Replacements in a nanobody against an archaeal precorrin-3B C(17)-methyltransferase

The starting design was a 117-residue nanobody (VHH) modelled against precorrin-3B C(17)-methyltransferase from Archaea. All structures and effects described here are unverified computational predictions, not measurements. Residues are numbered sequentially along each chain, without an antibody numbering scheme.

Target sequence: MGVLLLQSRDNRGRLYIVSTGPGNLLHMTPRALKALGEAECVIGNGFYLDLVMPMLAGKEVIRSSMGREVDRAKKALALAEDRIVAMVSGGDAGIYGMASIVLEVAERSGTAVPVEVVPGITAAVSAASRLGSPLSGDYVTMSLSDLLTPWEEIERRLDLAFQMRVPVVLYNPRSRGRPHNLGAAIGIARRHLPAETPVGVVRNAYREGEERLITTLGEFEDHFAFVDMHSIVFVGGEETRIWRDEGDERGIITPRGYHRKYVY

Starting design: QVQLQESGGGLVQAGGSLRLSCAASGSISSMAMLGWYRQAPGKQRELVAVIIGEFLYYADSVKGRFTISRDNAKNTVYLQMDSLRPEDTAVYYCNAAKSTGPSTLYWGQGTQVTVSS

Predicted structure:
């Protein structure tokens, strides 16, 4: 008597690289939620998996440690040969996330596994919304992590970015392993921008422990202890201003220029 | 500490309907996620439907046939199941989850749904 319970599978494997946004289920996109719901196996860093854990019920979950991104990419692609796999990546997977390394590994291996990058809300955007509208138009995003990019190259880029006098967003601004990079970056900013330039910080945007700080470039060094590995730092551009109302800081505004053409 | 209790399961003919209820011992208005899962014998538990905020998600196998809803005043979550098929036979579980931080999933004990052909 043969086993009649075996079913032919028409399911060829695939890999979703699923952006989780800021780690609040209400700020994941419907497309990301759908991809996560379809997955039979979910792989990622434990921190980001914990943020989306309610969606993981009934799935195989593979936790990978920080610093093992290449191994994680290789494992995800291997599992995806015969299963629907989701790899979670915080914020947006294409912005300092897992999408690039997964695609590089896929390219070098010559795999036929279909890979889809599912976008999400990157930290710059989610954190900016907690400050008001600090970005508004043209801006520069930089990472202060020198893990993969030599510090001298980061310095050169920072110098050019602050010369543009548009808003600058700093990812990975300060951690125990890199406690001094923020100070170096702010020193460069001070060469190009006045002391009254607005600075905003948001830590844990849309997560437990969310806090914000609004200050100026001249005063910011007194507040470096506020900044951690879960923080995004905004340095204002030439026209960026702090909106104050009776001593309260309502937010940070970078105008689009409507005041030059319209009355309001 | 929220306790969840399902009801409304039973035996139904293919093509029929059932409405499942999930009563919560506390407020559901503050939950980030409310959902229904099912587990057929010998299979893994699978997602059926969830509410996240105002977003509704349905598994492809039930889309168009099942409707999840909530009544915050009664602290109850519903699953309306129409056009039932034998493959819908399973134990149905409701769950709830908080919005941020280390998540705690609250699960009910389950209610049996059996769809005969």
């Amino acid at each position: 008597m043969g086993v009649l319970l075996l079913q032919s599978r028409d399911n060829r494997g695939r890999l979703y690289i699923v952006s989780t946004g800021p780690g609040n289920l209400l700020h994941m996109t419907p497309r990301a939620l759908k991809a996560l719901g379809e997955a039979e196996c979910v792989i990622g860093n434990g921190f980001y998996l914990d943020l989306v854990m309610p969606m993981l019920a009934g799935k195989e979950v593979i936790r990978s440690s920080m610093g093992r991104e290449v191994d994680r990419a290789k494992k995800a692609l291997a599992l995806a040969e015969d299963r629907i796999v989701a790899m979670v990546s915080g914020g947006d997977a294409g912005i300092y996330g897992m999408a690039s390394i997964v695609l590089e590994v896929a390219e070098r291996s010559g795999t036929a596994v279909p890979v889809e990058v599912v976008p999400g809300i990157t930290a710059a955007v989610s954190a900016a919304s907690r400050l008001g509208s600090p970005l508004s138009g043209d801006y520069v995003t930089m990472s202060l992590s020198d893990l993969l990019t030599p510090w001298e190259e980061i310095e050169r880029r920072l110098d050019l970015a602050f010369q543009m006098r548009v808003p600058v967003v700093l990812y990975n601004p300060r951690s125990r392993g890199r406690p001094h990079n923020l100070g170096a970056a702010i020193g460069i900013a001070r060469r190009h921008l006045p002391a009254e330039t607005p600075v905003g910080v948001v830590r844990n945007a849309y997560r437990e422990g969310e806090e914000r700080l609004i200050t100026t470039l001249g005063e910011f060094e007194d507040h470096f202890a506020f900044v951690d590995m879960h923080s995004i730092v905004f340095v204002g551009g030439e026209e960026t201003r702090i909106w104050r109302d009776e001593g309260d800081e309502r937010g940070i505004i970078t105008p689009r220029g409507y005041h030059r053409k319209y009355v309001y | 500490q929220v306790q969840l209790q399902e009801s409304g399961g039973g035996l139904v003919q293919a093509g029929g309907s059932l409405r499942l209820s999930c009563a919560a011992s506390g407020s559901i208005s503050s939950m980030a996620m409310l959902g229904w899962y099912r587990q057929a014998p010998g299979k893994q538990r699978e997602l059926v439907a969830v509410i996240i905020g105002e977003f509704l998600y349905y598994a492809d196998s039930v889309k168009g046939r099942f409707t999840i809803s909530r009544d915050n005043a009664k602290n109850t979550v519903y699953l309306q199941m129409d056009s039932l098929r034998p493959e819908d036979t399973a134990v149905y579980y409701c769950n709830a989850a908080k919005s941020t931080g280390p998540s705690t999933l609250y699960w009910g004990q389950g209610t049996q749904v059996t769809v005969s052909s």

The nanobody sat on a largely nonpolar patch of helices and loops. Its M33 (CDR1), A97 and L105 (both CDR3) gathered around target P54, while framework Y37 and W107 rested against target A57. In CDR2, I52 lay against target L25, L26 and L33, F55 against target P30 and L33, and Y57 against target K34. Framework K63 also sat near target K34, bringing two positive charges together.

1. A97I enlarged the CDR3 alanine that rested against target P54. The thing to know about A97I was that it weakened the predicted interaction. The mutant could not be placed on the target with confidence. A branched side chain probably needed more room than was available beside the proline ring.

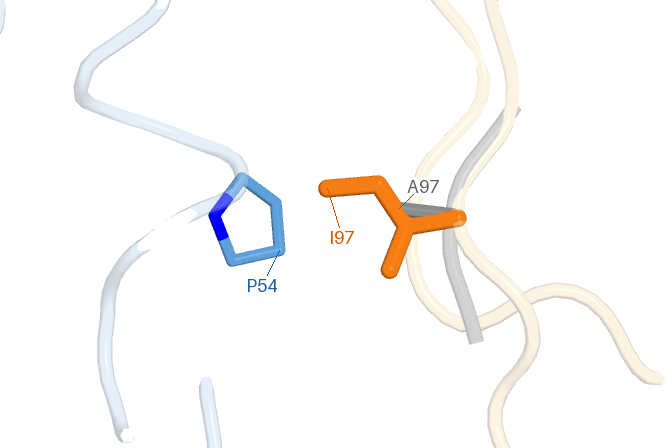
A97I beside target P54, laid onto the earlier design's pose, with the old side chain gray, the new one orange and target residues blue. The close-ups each come from a single predicted structure, whose polar contacts are dashed; a bond that most other predictions lack is treated as absent in the text.

2. Y57F removed the hydroxyl from the CDR2 tyrosine lying against target K34. With Y57F introduced, the computed verdict for binding was impairment, and no reliable pose emerged. The hydroxyl may have helped this ring sit at a polar edge of the site, although the starting contacts showed no hydrogen bond to explain the loss.

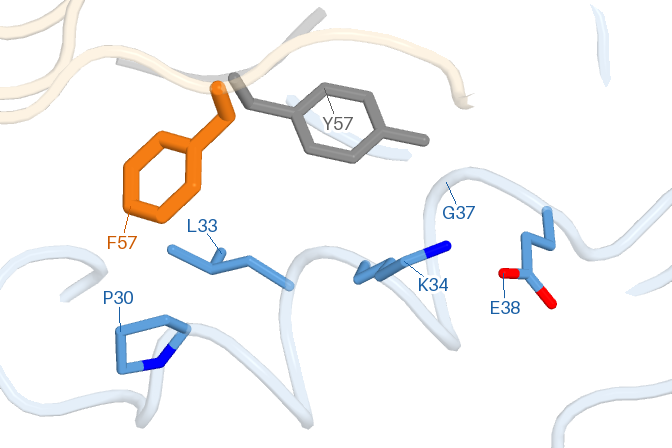
Y57F with target P30, L33, K34, G37 and E38.

3. L105R put a long, charged side chain in place of the CDR3 leucine touching target P54. When binding was assessed, the mutant was predicted to bind far less strongly than the best design so far. Its placement was uncertain. Burying a charge against a nonpolar ring is costly, which was the likely trouble.

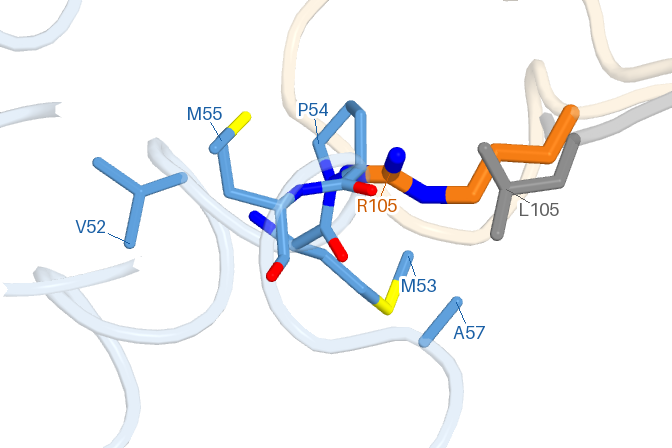
L105R laid onto the earlier design's pose, near target M53, P54, M55 and A57.

4. T100H changed a CDR3 threonine that only grazed target N24. Incorporating T100H left the predicted affinity about the same. The histidine also just brushed N24, suggesting a peripheral position where either side chain contributed little. The starting design was kept.

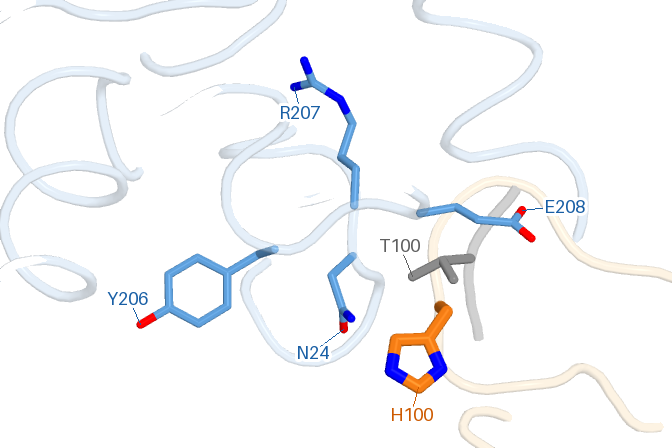
T100H with target N24, Y206, R207 and E208.

5. Y57K exchanged the CDR2 ring next to target K34 for a lysine. The point about Y57K was that it weakened the modelled interaction. No dependable pose was found. Another positive charge near target K34, with binder K63 already close by, was plausibly unwelcome.

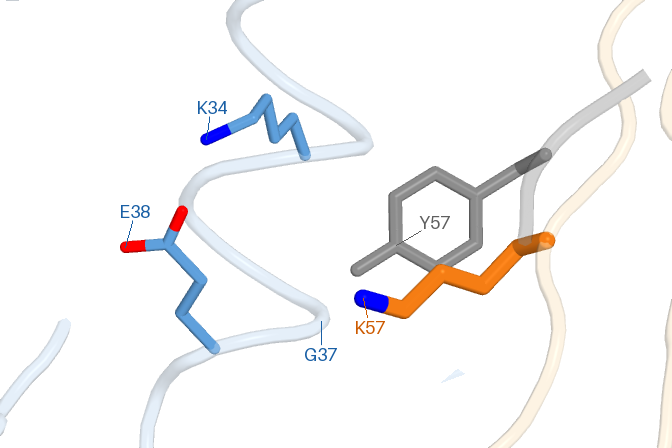
Y57K with target K34, G37 and E38.

6. A32L/Y57N/S103N/L105I touched all three CDRs. Binder A32 had skimmed target L26, Y57 had leaned on target K34, S103 had no steady partner, and L105 had met target P54. With these replacements in place, the predicted verdict was impairment, and the pose was unresolved. Y57N was a reasonable suspect, given the earlier losses at that position, but no single replacement could be blamed.

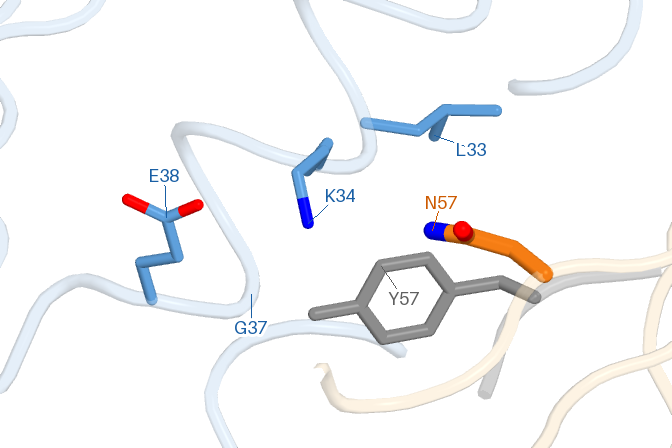
Y57N with target L33, K34, G37 and E38.

7. G53Y added a large ring at a CDR2 glycine that lightly touched target L26. On assessment, the mutant was expected to bind far less strongly than the best design so far. It had no trustworthy pose. The ring may have crowded the target loop, or CDR2 may have relied on a backbone shape that glycine adopts easily.

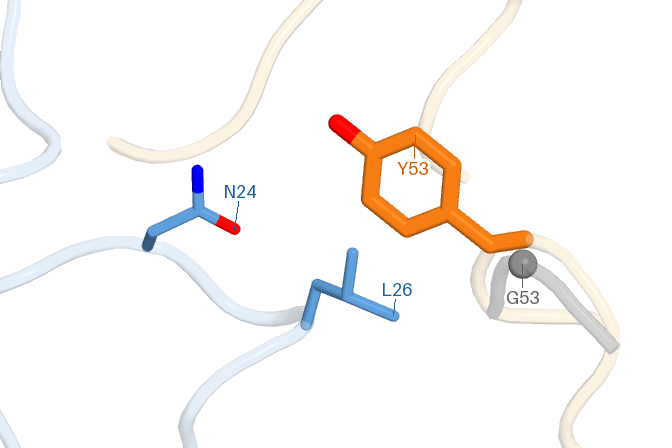
G53Y with target N24 and L26.

8. F55V shortened the CDR2 side chain covering target P30 and L33. Incorporating F55V reduced the predicted affinity, and the model did not settle on a placement. Valine was still nonpolar, but probably too short to span both helix residues as the phenyl ring had.

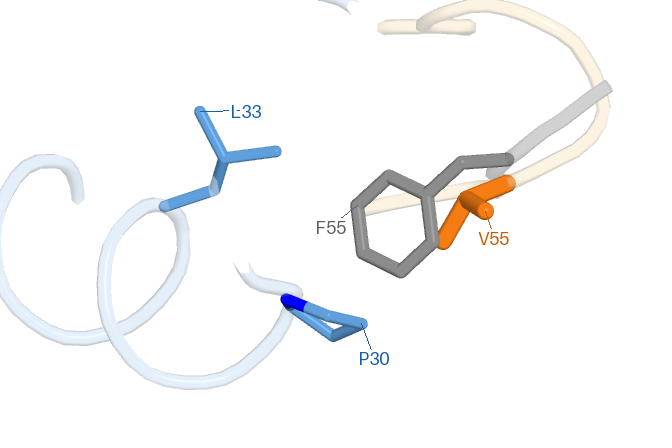
F55V with target P30 and L33.

9. I52M altered the CDR2 isoleucine nestled among target L25, L26 and L33. What mattered about I52M was that it weakened the computed interaction. The pose was uncertain. Since both side chains are hydrophobic, shape was the likelier issue, with flexible methionine filling the leucine cluster less snugly than compact isoleucine.

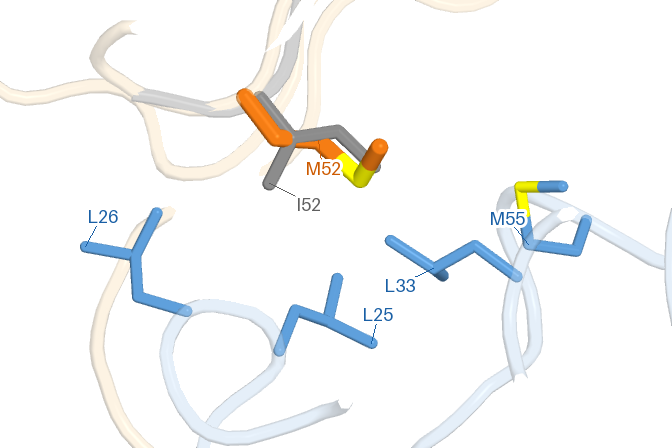
I52M with target L25, L26, L33 and M55.

10. G101K placed a lysine at a CDR3 glycine in marginal contact with target D50. Once G101K was introduced, the predicted verdict was impairment. No convincing pose appeared, so there was no evidence of a salt bridge to the nearby acid. Losing glycine's flexibility may have disturbed the loop, but the contacts did not settle the question.

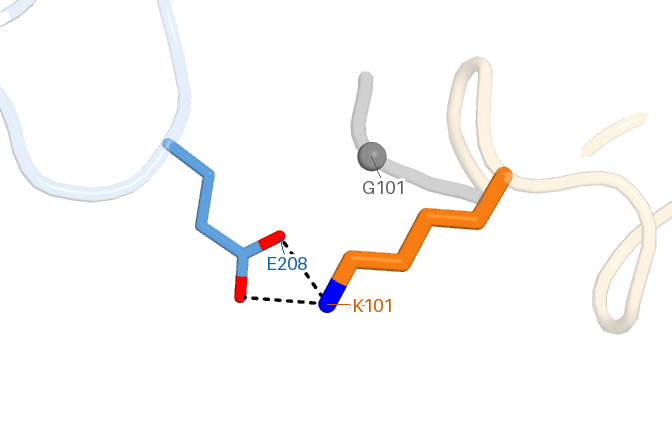
G101K with target E208.

11. F55S/T100S/G101D/L105F combined a CDR2 replacement with three in CDR3. Binder F55 had covered target P30 and L33, and L105 had met target P54, while T100 and G101 had only brushed target N24 and D50, respectively. This mutant was predicted to bind far less strongly than the best design so far, which was still the starting design. It could not be positioned reliably. Losing the ring at binder position 55 probably contributed, as with F55V, although the effects could not be separated.

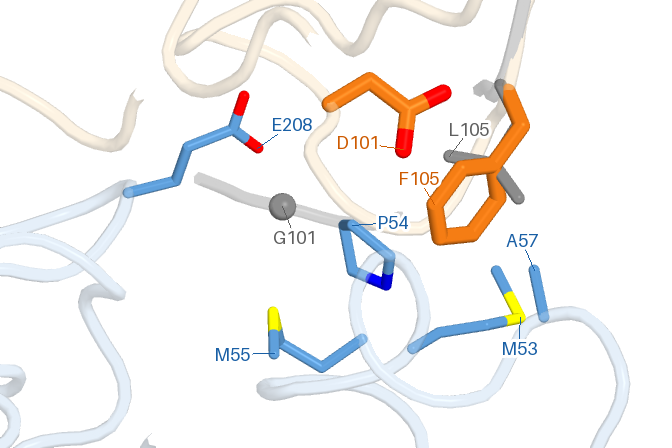
L105F and G101D laid onto the earlier design's pose, with target M53, P54, M55, A57 and E208.

12. S103Y put a large aromatic side chain at a CDR3 serine that had no steady target contact. Incorporating S103Y boosted the predicted affinity. The tyrosine lay against target L25, L51 and P54 and formed a hydrogen bond to the L25 backbone. It apparently reached nonpolar surface that serine had left unused. This mutant became the best design so far.

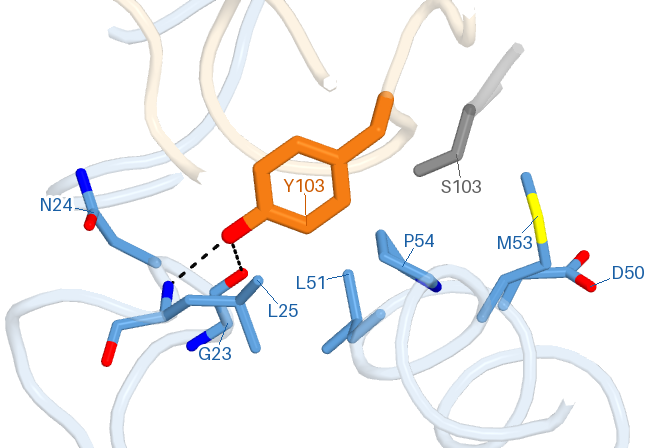
S103Y with target N24, L25, D50, L51, M53 and P54.

13. L105I, made on the S103Y design, changed the branching of a CDR3 side chain that now touched target M53 and P54. The thing to note about L105I was that it strengthened the predicted interaction. Isoleucine kept the same partners, so the contacts did not explain the gain, though a subtly closer fit was possible. The replacement had been part of the weaker sixth mutant, a reminder that a group's result does not describe each member. L105I was carried forward.

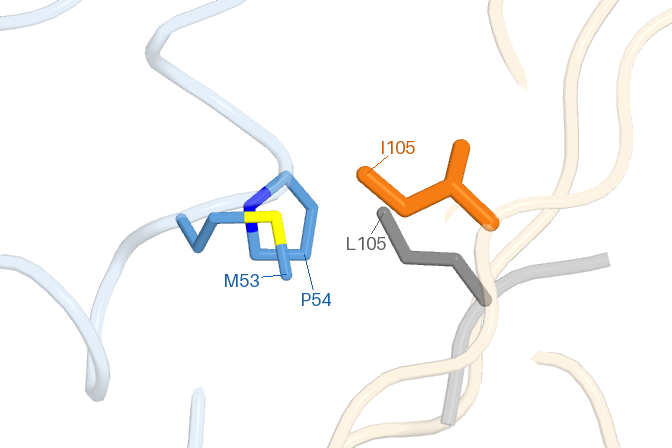
L105I with target M53 and P54.

14. L56I/Y57L/T100N/P102K changed CDR2 and CDR3 together. Binder L56 had no steady partner. Y57 by now rested on target K34 and G37 and hydrogen-bonded to the G37 and E38 backbone, while T100 touched target N24 and P102 touched target E208. With the set introduced, the computed verdict was improvement, and all four were kept. Binder L57 lay against target L33 and K34, N100 just grazed target E208, and I56 and K102 made no lasting contact. Elsewhere, binder D60 gained a salt bridge with target K34, Q44 a hydrogen bond to the target G58 backbone, and I52 a contact with target L26. Binder A32 and M33 lost touch with target L26 and M55, respectively, and S99 lost a backbone hydrogen bond with target L25. The nanobody seemed to have shifted into a better seat, though no one replacement could take the credit. Tyrosine was evidently dispensable at binder position 57 in this setting.

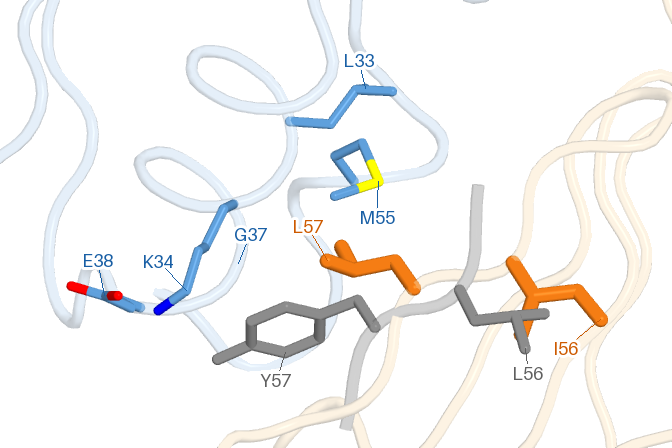
Y57L and L56I with target L33, K34, G37, E38 and M55.

15. G53N/G101S/Y103E/I105L changed two glycines and two nonpolar contacts. Binder G53 and G101 had skimmed target L26 and E208, respectively. Y103 had covered target L51, M53 and P54, and I105 had met target M53 and P54. When assessed, the mutant was predicted to bind far less strongly than the best design so far. Binder E103 had no steady partner, L105 retained only target M53, and S101 brushed that same residue. Binder N53 settled against target L26, and N100 gained hydrogen bonds to the target G23 and L51 backbone, but the Q44 bond to target G58 and the I52 contact with target L26 disappeared. Reduced coverage of the patch around target P54 was the likeliest cause, consistent with the two earlier single gains at binder positions 103 and 105.

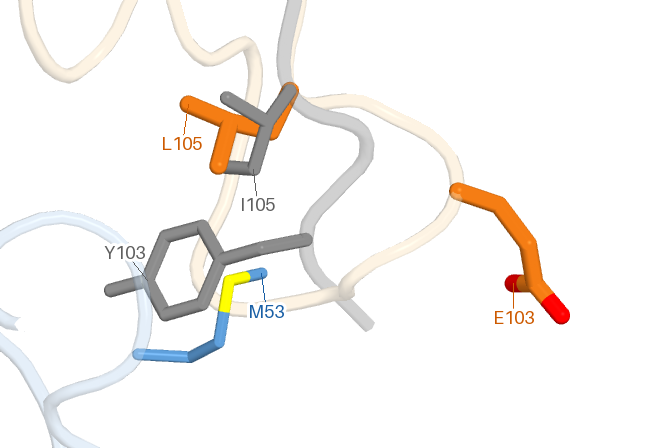
Y103E and I105L near target M53, with the old binder laid onto the new pose.

16. M33L changed the CDR1 methionine that touched target L25 and P54. Incorporating M33L did not appreciably alter the predicted affinity. Leucine kept P54 but no longer reached L25, suggesting that the proline contact was the more useful one. Methionine was retained.

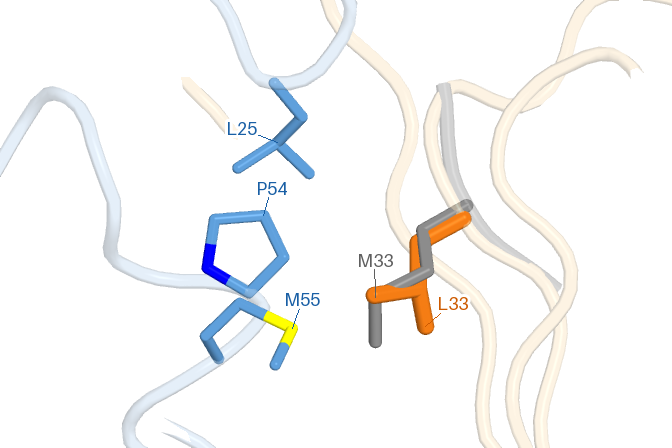
M33L with target L25, P54 and M55.

The best design overall was the fourteenth mutant, which carried L56I/Y57L/T100N/P102K/S103Y/L105I. It was predicted to bind far better than the starting design, with moderate confidence in the modelled interface.

Final design: QVQLQESGGGLVQAGGSLRLSCAASGSISSMAMLGWYRQAPGKQRELVAVIIGEFILYADSVKGRFTISRDNAKNTVYLQMDSLRPEDTAVYYCNAAKSNGKYTIYWGQGTQVTVSS

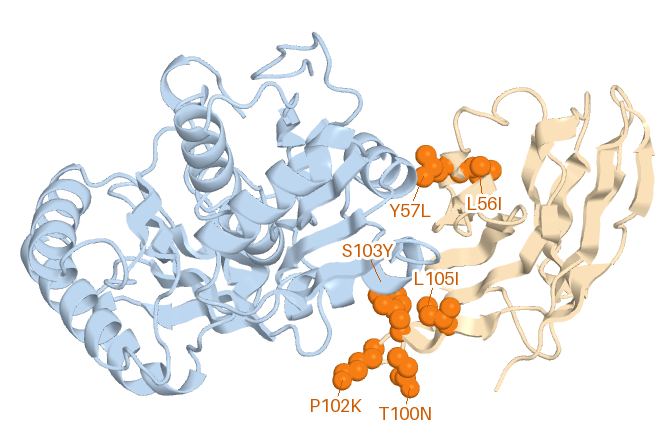
The whole final complex, with the target pale blue, the binder pale orange and side chains that differ from the start as orange spheres.

The predictions favored close nonpolar coverage of two neighboring target patches. Around target L51, M53 and P54, they favored tyrosine at binder position 103, isoleucine at 105, a small alanine at 97, and methionine or leucine at 33. Across target L25, L26, P30 and L33, they favored branched I52 and aromatic F55 on the binder, with L57 fitting beside the helix in the company of its co-replacements. The framework completed the modelled interface: Y37 and W107 lay against target A57, Y37 and Q44 hydrogen-bonded to target backbone, and D60 paired with target K34, although it also sat near the like-charged target E38.

The predictions argued against charge on the patch around target P54, lysine at binder position 57, extra bulk at 97 and a smaller side chain at 55. They also favored leaving binder G53 and G101 as glycines, while the peripheral position 100 appeared tolerant of other polar side chains.